# Mutating a nanobody against CutA

The target is the divalent-cation tolerance protein CutA from Actinomycetes.

Target sequence: MCDDVQPTAAEFVTVQTTVEDEPQAERLAAALLDAGLGACVQVSAVRSFYRWKGEVHDDPEQLLTVKTTAAAVPGIKELLTRDHPYEEPELIVQPILDGSPGYLGWVRENTIAPA

Starting nanobody, numbered sequentially along the chain: QVQLVESGGGLVQPGGSLRLSCAASGSDFSYYAKGWYRQAPGKQRELVAHIRSSGKANYADSVKGRFTISRDNAKNTVYLQMNSLKPEDTAVYYCNEAKLFRLGSELDPDLRPLSWGQGTQVTVSS

The structures and binding outcomes here are all computed predictions, with no laboratory measurement behind them.

## D28E

What does lengthening an acidic side chain in CDR1 do?

Prediction: D28E scores about level with the starting design, which remains the current lead. Aspartate and glutamate both lie against R27, on a target helix, and form a salt bridge with it. The extra methylene adds no new interaction.

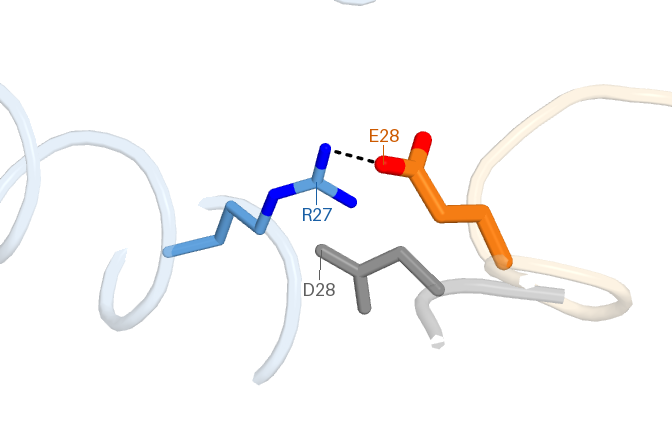
D28E beside target R27, with the old side chain in gray, the new one in orange and target residues in blue. Dashes in these pictures mark polar contacts in a single prediction; the text goes by what most predictions agree on, which may be fewer bonds.

## D28P + L100F + R102Q

How does the nanobody respond to one mutation in CDR1 and two in CDR3?

Prediction: D28P + L100F + R102Q is expected to weaken binding and is dropped. In the lead, D28 pairs with target R27, L100 hydrogen-bonds backbone to backbone with target E87, and R102 rests on target W52. The mutant has no reliable pose, so its contacts are unknown and no single mutation can be blamed.

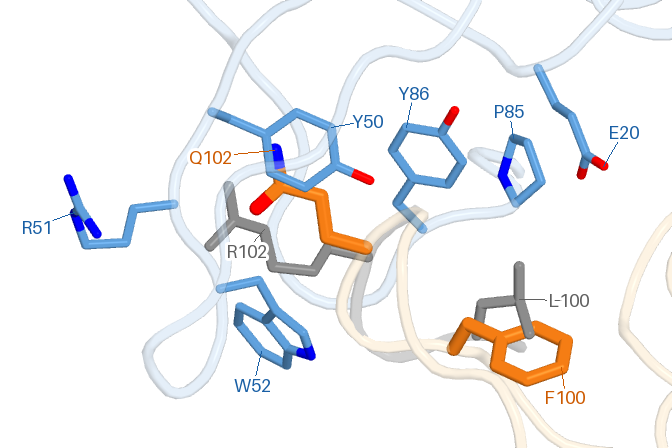
L100F and R102Q, with target residues including Y50, W52 and Y86.

## D28G + Y31W + S54Y

What if CDR1 loses a side chain while CDR1 and CDR2 each gain bulk?

Prediction: D28G + Y31W + S54Y scores below the current lead, which stays. Glycine cannot keep the salt bridge to target R27. The larger rings replace Y31, which lies against target Q24, R27 and P85, and S54, which hydrogen-bonds to target E20. Lost charge or crowding could be responsible, but the modelled complex is too uncertain to tell.

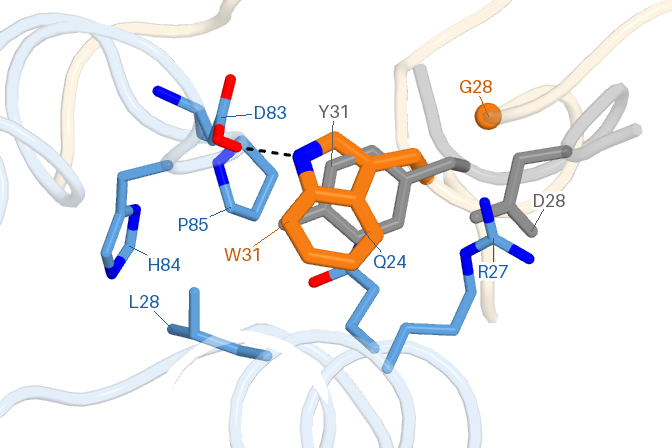
Y31W and D28G near target Q24, R27 and P85.

## S105Y

What does an aromatic ring do at this CDR3 position?

Prediction: S105Y leaves the score essentially unchanged and is not kept. Tyrosine touches W52, on a target strand, as serine already does. Nanobody L100 also picks up contact with target E20, without evident benefit.

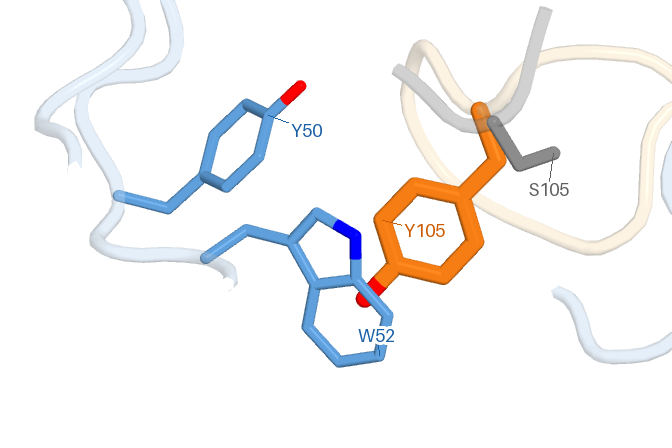
S105Y with target Y50 and W52.

## P109E

What follows from replacing a CDR3 proline with an acid?

Prediction: P109E is modelled to strengthen binding, and the mutant becomes the current lead. Proline has no consistent contact with CutA, whereas glutamate forms a salt bridge with K53 in a target loop. That charge pair probably outweighs the loss of a hydrogen bond from the nanobody's L103 backbone to target Y50.

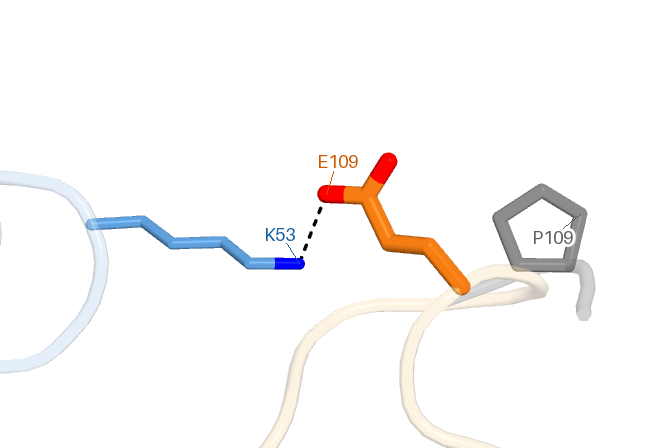
P109E and target K53, with the old nanobody overlaid on the new pose.

## D28Q + L100I + L103R

What happens when CDR1 gives up a charge and two CDR3 leucines change?

Prediction: D28Q + L100I + L103R scores neither clearly above nor below the current lead, and is set aside. Q28 trades the salt bridge with target R27 for a hydrogen bond. I100 keeps leucine's packing on target Y86 and its backbone bond to E87. R103 stays against target D59, E61 and Y86, leaving Y50 and bonding to the P60 backbone, but forms no salt bridge. Small gains and losses may cancel.

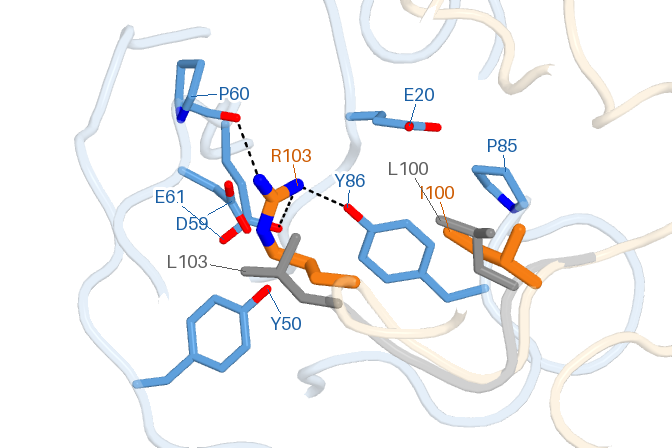
L103R and L100I among target Y50, D59, P60, E61 and Y86.

## Y32G

What does removing this CDR1 ring do?

Prediction: Y32G scores far below the current lead and is rejected. Y32 packs against P85 in a target loop, and without it no dependable pose emerges. Aromatic rings stack well on proline, so that contact may anchor the nanobody. Glycine could also loosen CDR1 itself.

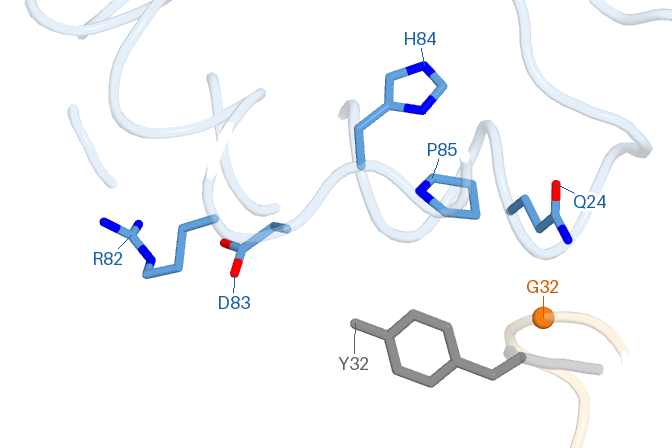
Y32G near target D83, H84 and P85.

## Y31W

How does tryptophan fare at position 31 on its own?

Prediction: Y31W is expected to weaken binding, so tyrosine stays. Y31 fits against target Q24, R27 and P85 and hydrogen-bonds to the D83 backbone, while its own backbone bonds to Q24. The mutant cannot be placed with confidence. The wider indole may not fit this site, which could also contribute to the result for D28G + Y31W + S54Y.

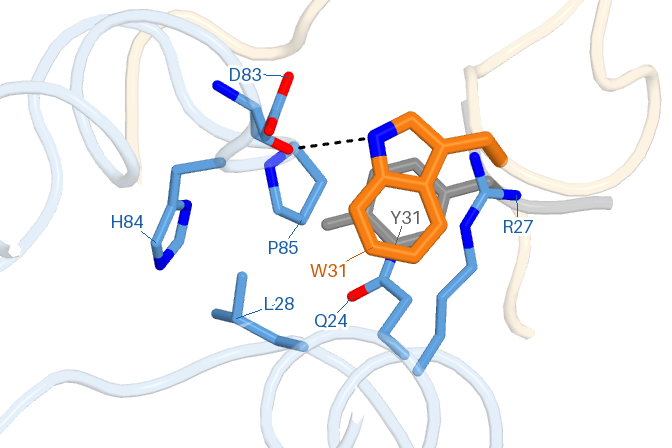
Y31W with target Q24, R27, L28 and P85.

## Y31R + F101I

What if aromatic residues in both CDR1 and CDR3 are replaced?

Prediction: Y31R + F101I falls far below the current lead and is discarded. Arginine would bring positive charge near target R27. Isoleucine, branched close to the backbone, replaces a phenylalanine that packs on target W52, E87 and E88 and makes backbone hydrogen bonds with both glutamates. Either could disrupt the fit, but the mutant's pose is unresolved.

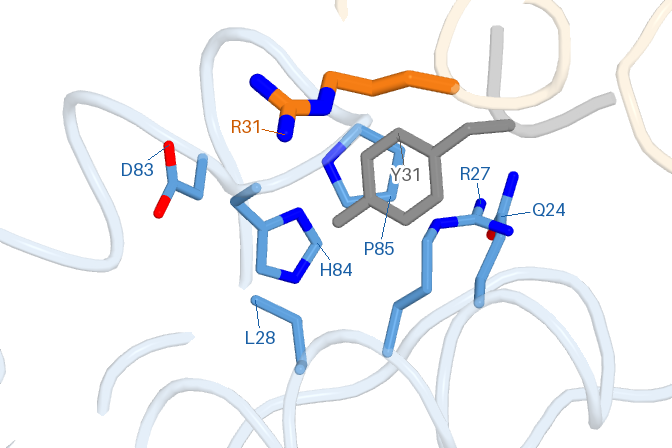
Y31R near target Q24, R27 and P85.

## L103G

What comes of deleting the side chain at CDR3 position 103?

Prediction: L103G scores much like the current lead and is not adopted. Leucine packs against target Y50, D59, E61 and Y86, while glycine only grazes Y50. Nanobody R102 now forms a salt bridge with E61 and lies on Y86, though F101 loses its backbone bonds to target E87 and E88. The neighbouring arginine seems to compensate for the missing leucine.

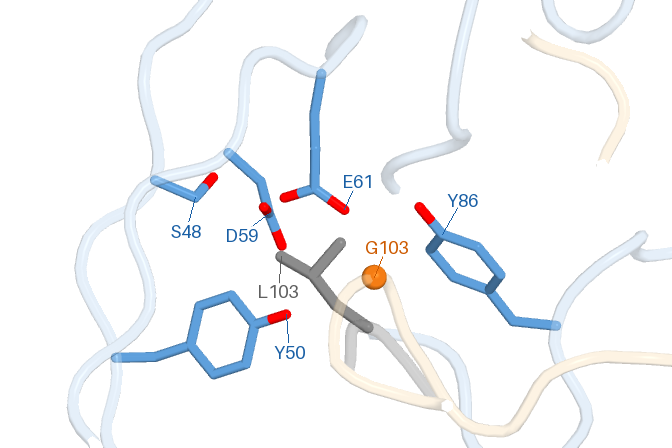
L103G with target Y50, D59, E61 and Y86.

## S105L

What does an aliphatic side chain do at position 105?

Prediction: S105L makes no appreciable difference to the score, so serine remains. In the current lead S105 has no stable contact, and leucine merely brushes target W52. The nanobody's L103 backbone regains its bond to target Y50. As with tyrosine, added bulk here seems to offer little.

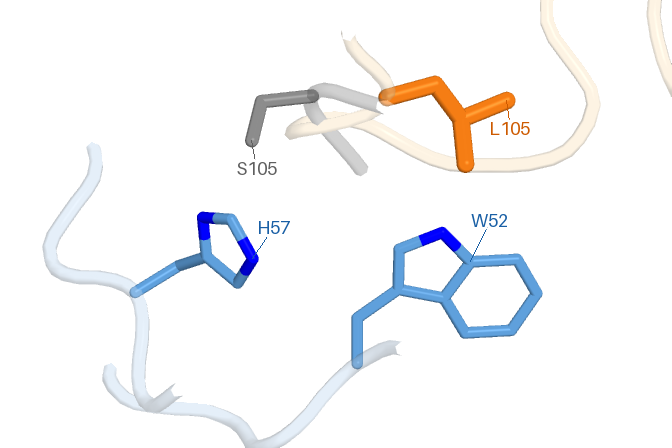
S105L near target W52 and H57.

## F101L

What if CDR3 position 101 carries leucine?

Prediction: F101L scores above the current lead and takes its place. Leucine still packs on target E87 and E88, but in this model lacks phenylalanine's W52 contact and backbone hydrogen bonds. In CDR2, R52 and K56 gain salt bridges to target D59, and S53 bonds to target E20, while a few other contacts fade. The local contacts do not explain the gain; the smaller side chain may let the nanobody settle differently.

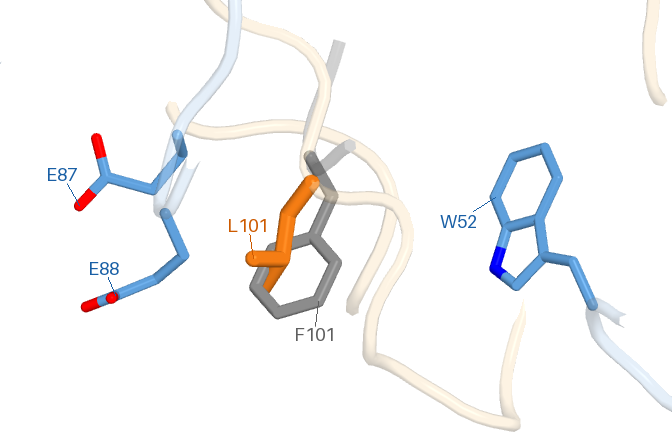
F101L with target W52, E87 and E88.

## L103R + L107D

What does adding a positive and a negative charge to CDR3 do?

Prediction: L103R + L107D is computed to strengthen binding and is carried forward as the current lead. Where L103 rests on target E88, R103 forms a salt bridge with E61, hydrogen-bonds to T18 and packs on Y50, all on target strands. D107, like the leucine before it, only skims target K53. Nanobody R102 takes over the pairing with target D59 from R52, and the D108 backbone bonds to K53.

Arginine suits this acidic, aromatic patch, but an earlier mutant containing L103R brought no gain. Any benefit may depend on its surroundings, and neither mutation is tested alone.

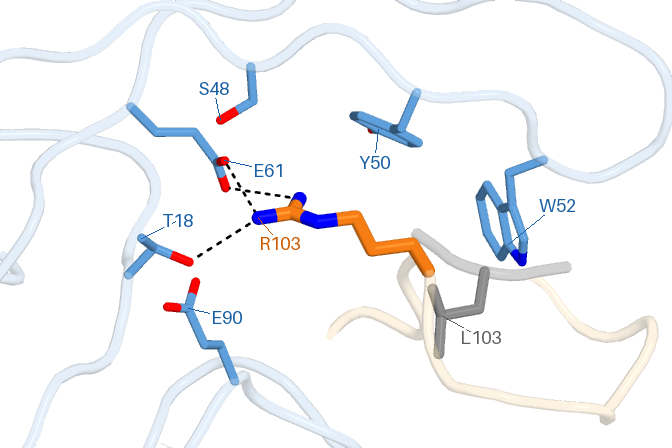
L103R with target T18, Y50, E61 and E90, the old nanobody overlaid on the new pose.

## Y31M + R102G + D108E

How does a methionine in CDR1 combine with a glycine and a longer acid in CDR3?

Prediction: Y31M + R102G + D108E scores above the current lead and replaces it. M31 keeps the contacts with target Q24, R27 and P85 and also reaches L28. It loses the hydrogen bond to the target's D83 backbone, which nanobody Y32 now supplies. A flexible, uncharged chain may fit here better than tryptophan or arginine.

G102 gives up salt bridges to target D59 and E61 and its hold on Y50 and Y86, while nanobody R52 gains a hydrogen bond to Y86. E108 loses the backbone bond to target K53. These losses do not explain the improvement, and the credit cannot be divided among the mutations.

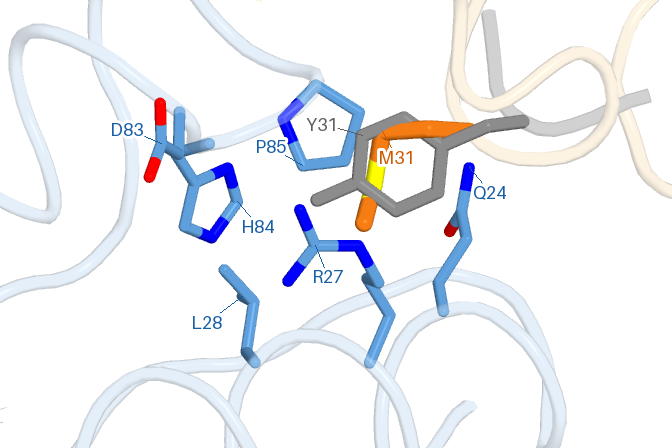
Y31M with target Q24, R27, L28 and P85.

## D110F + R112F

What if two charged CDR3 residues become phenylalanines?

Prediction: D110F + R112F is expected to weaken binding greatly, and the current lead stands. D110 forms a salt bridge with target K53, and R112 with target E87. F110 packs on W52 and K53, and F112 on E87, but both charge pairs vanish. Nonpolar contact appears a poor substitute beside these charged loop residues, though the two effects cannot be separated.

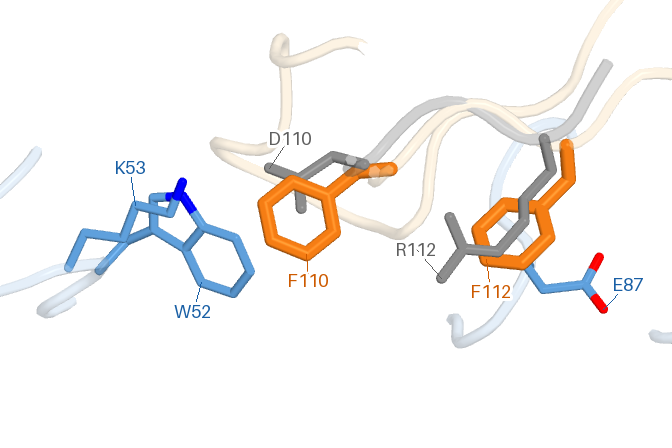
D110F and R112F with target W52, K53 and E87.

## The resulting design

Which design comes out best?

Prediction: The nanobody carrying Y31M + F101L + R102G + L103R + L107D + D108E + P109E scores far above the start, with a confidently modelled interface.

Final sequence: QVQLVESGGGLVQPGGSLRLSCAASGSDFSMYAKGWYRQAPGKQRELVAHIRSSGKANYADSVKGRFTISRDNAKNTVYLQMNSLKPEDTAVYYCNEAKLLGRGSEDEEDLRPLSWGQGTQVTVSS

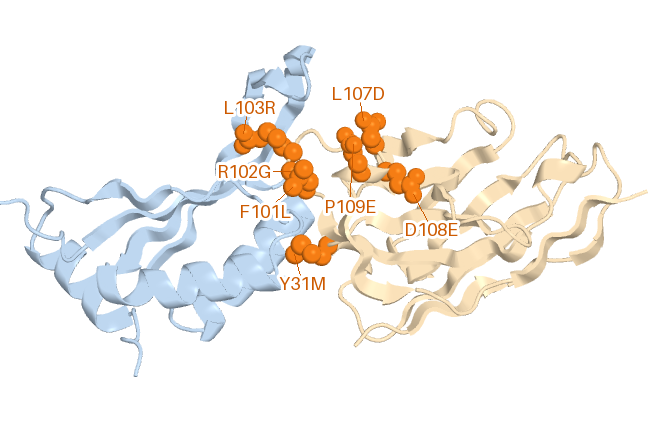
The final complex, with the target pale blue, the nanobody pale orange and the mutated side chains as orange spheres.

## What does CutA want from a binder?

The predictions favor close packing around target P85, with an aromatic ring at nanobody position 32 and methionine or tyrosine at 31. In the final model, K99, L100 and L101 hydrogen-bond to the target backbone between T81 and E88, and leucine is preferred to phenylalanine at 101. R52, S53 and S54 supply polar contacts around target E20, D21 and Q24.

They also favor complementary charges around that core: acids at 107, 109 and 110 facing target K53, arginine at 103 facing E61 and E90, and arginine at 112 facing E87. Of these, only E109 is tested alone. Either acid at 28 suits target R27, and extra bulk at 105 gains nothing.

The changes to avoid are glycine at 32, tryptophan at 31, Y31R together with F101I, and phenylalanines in place of the charges at 110 and 112.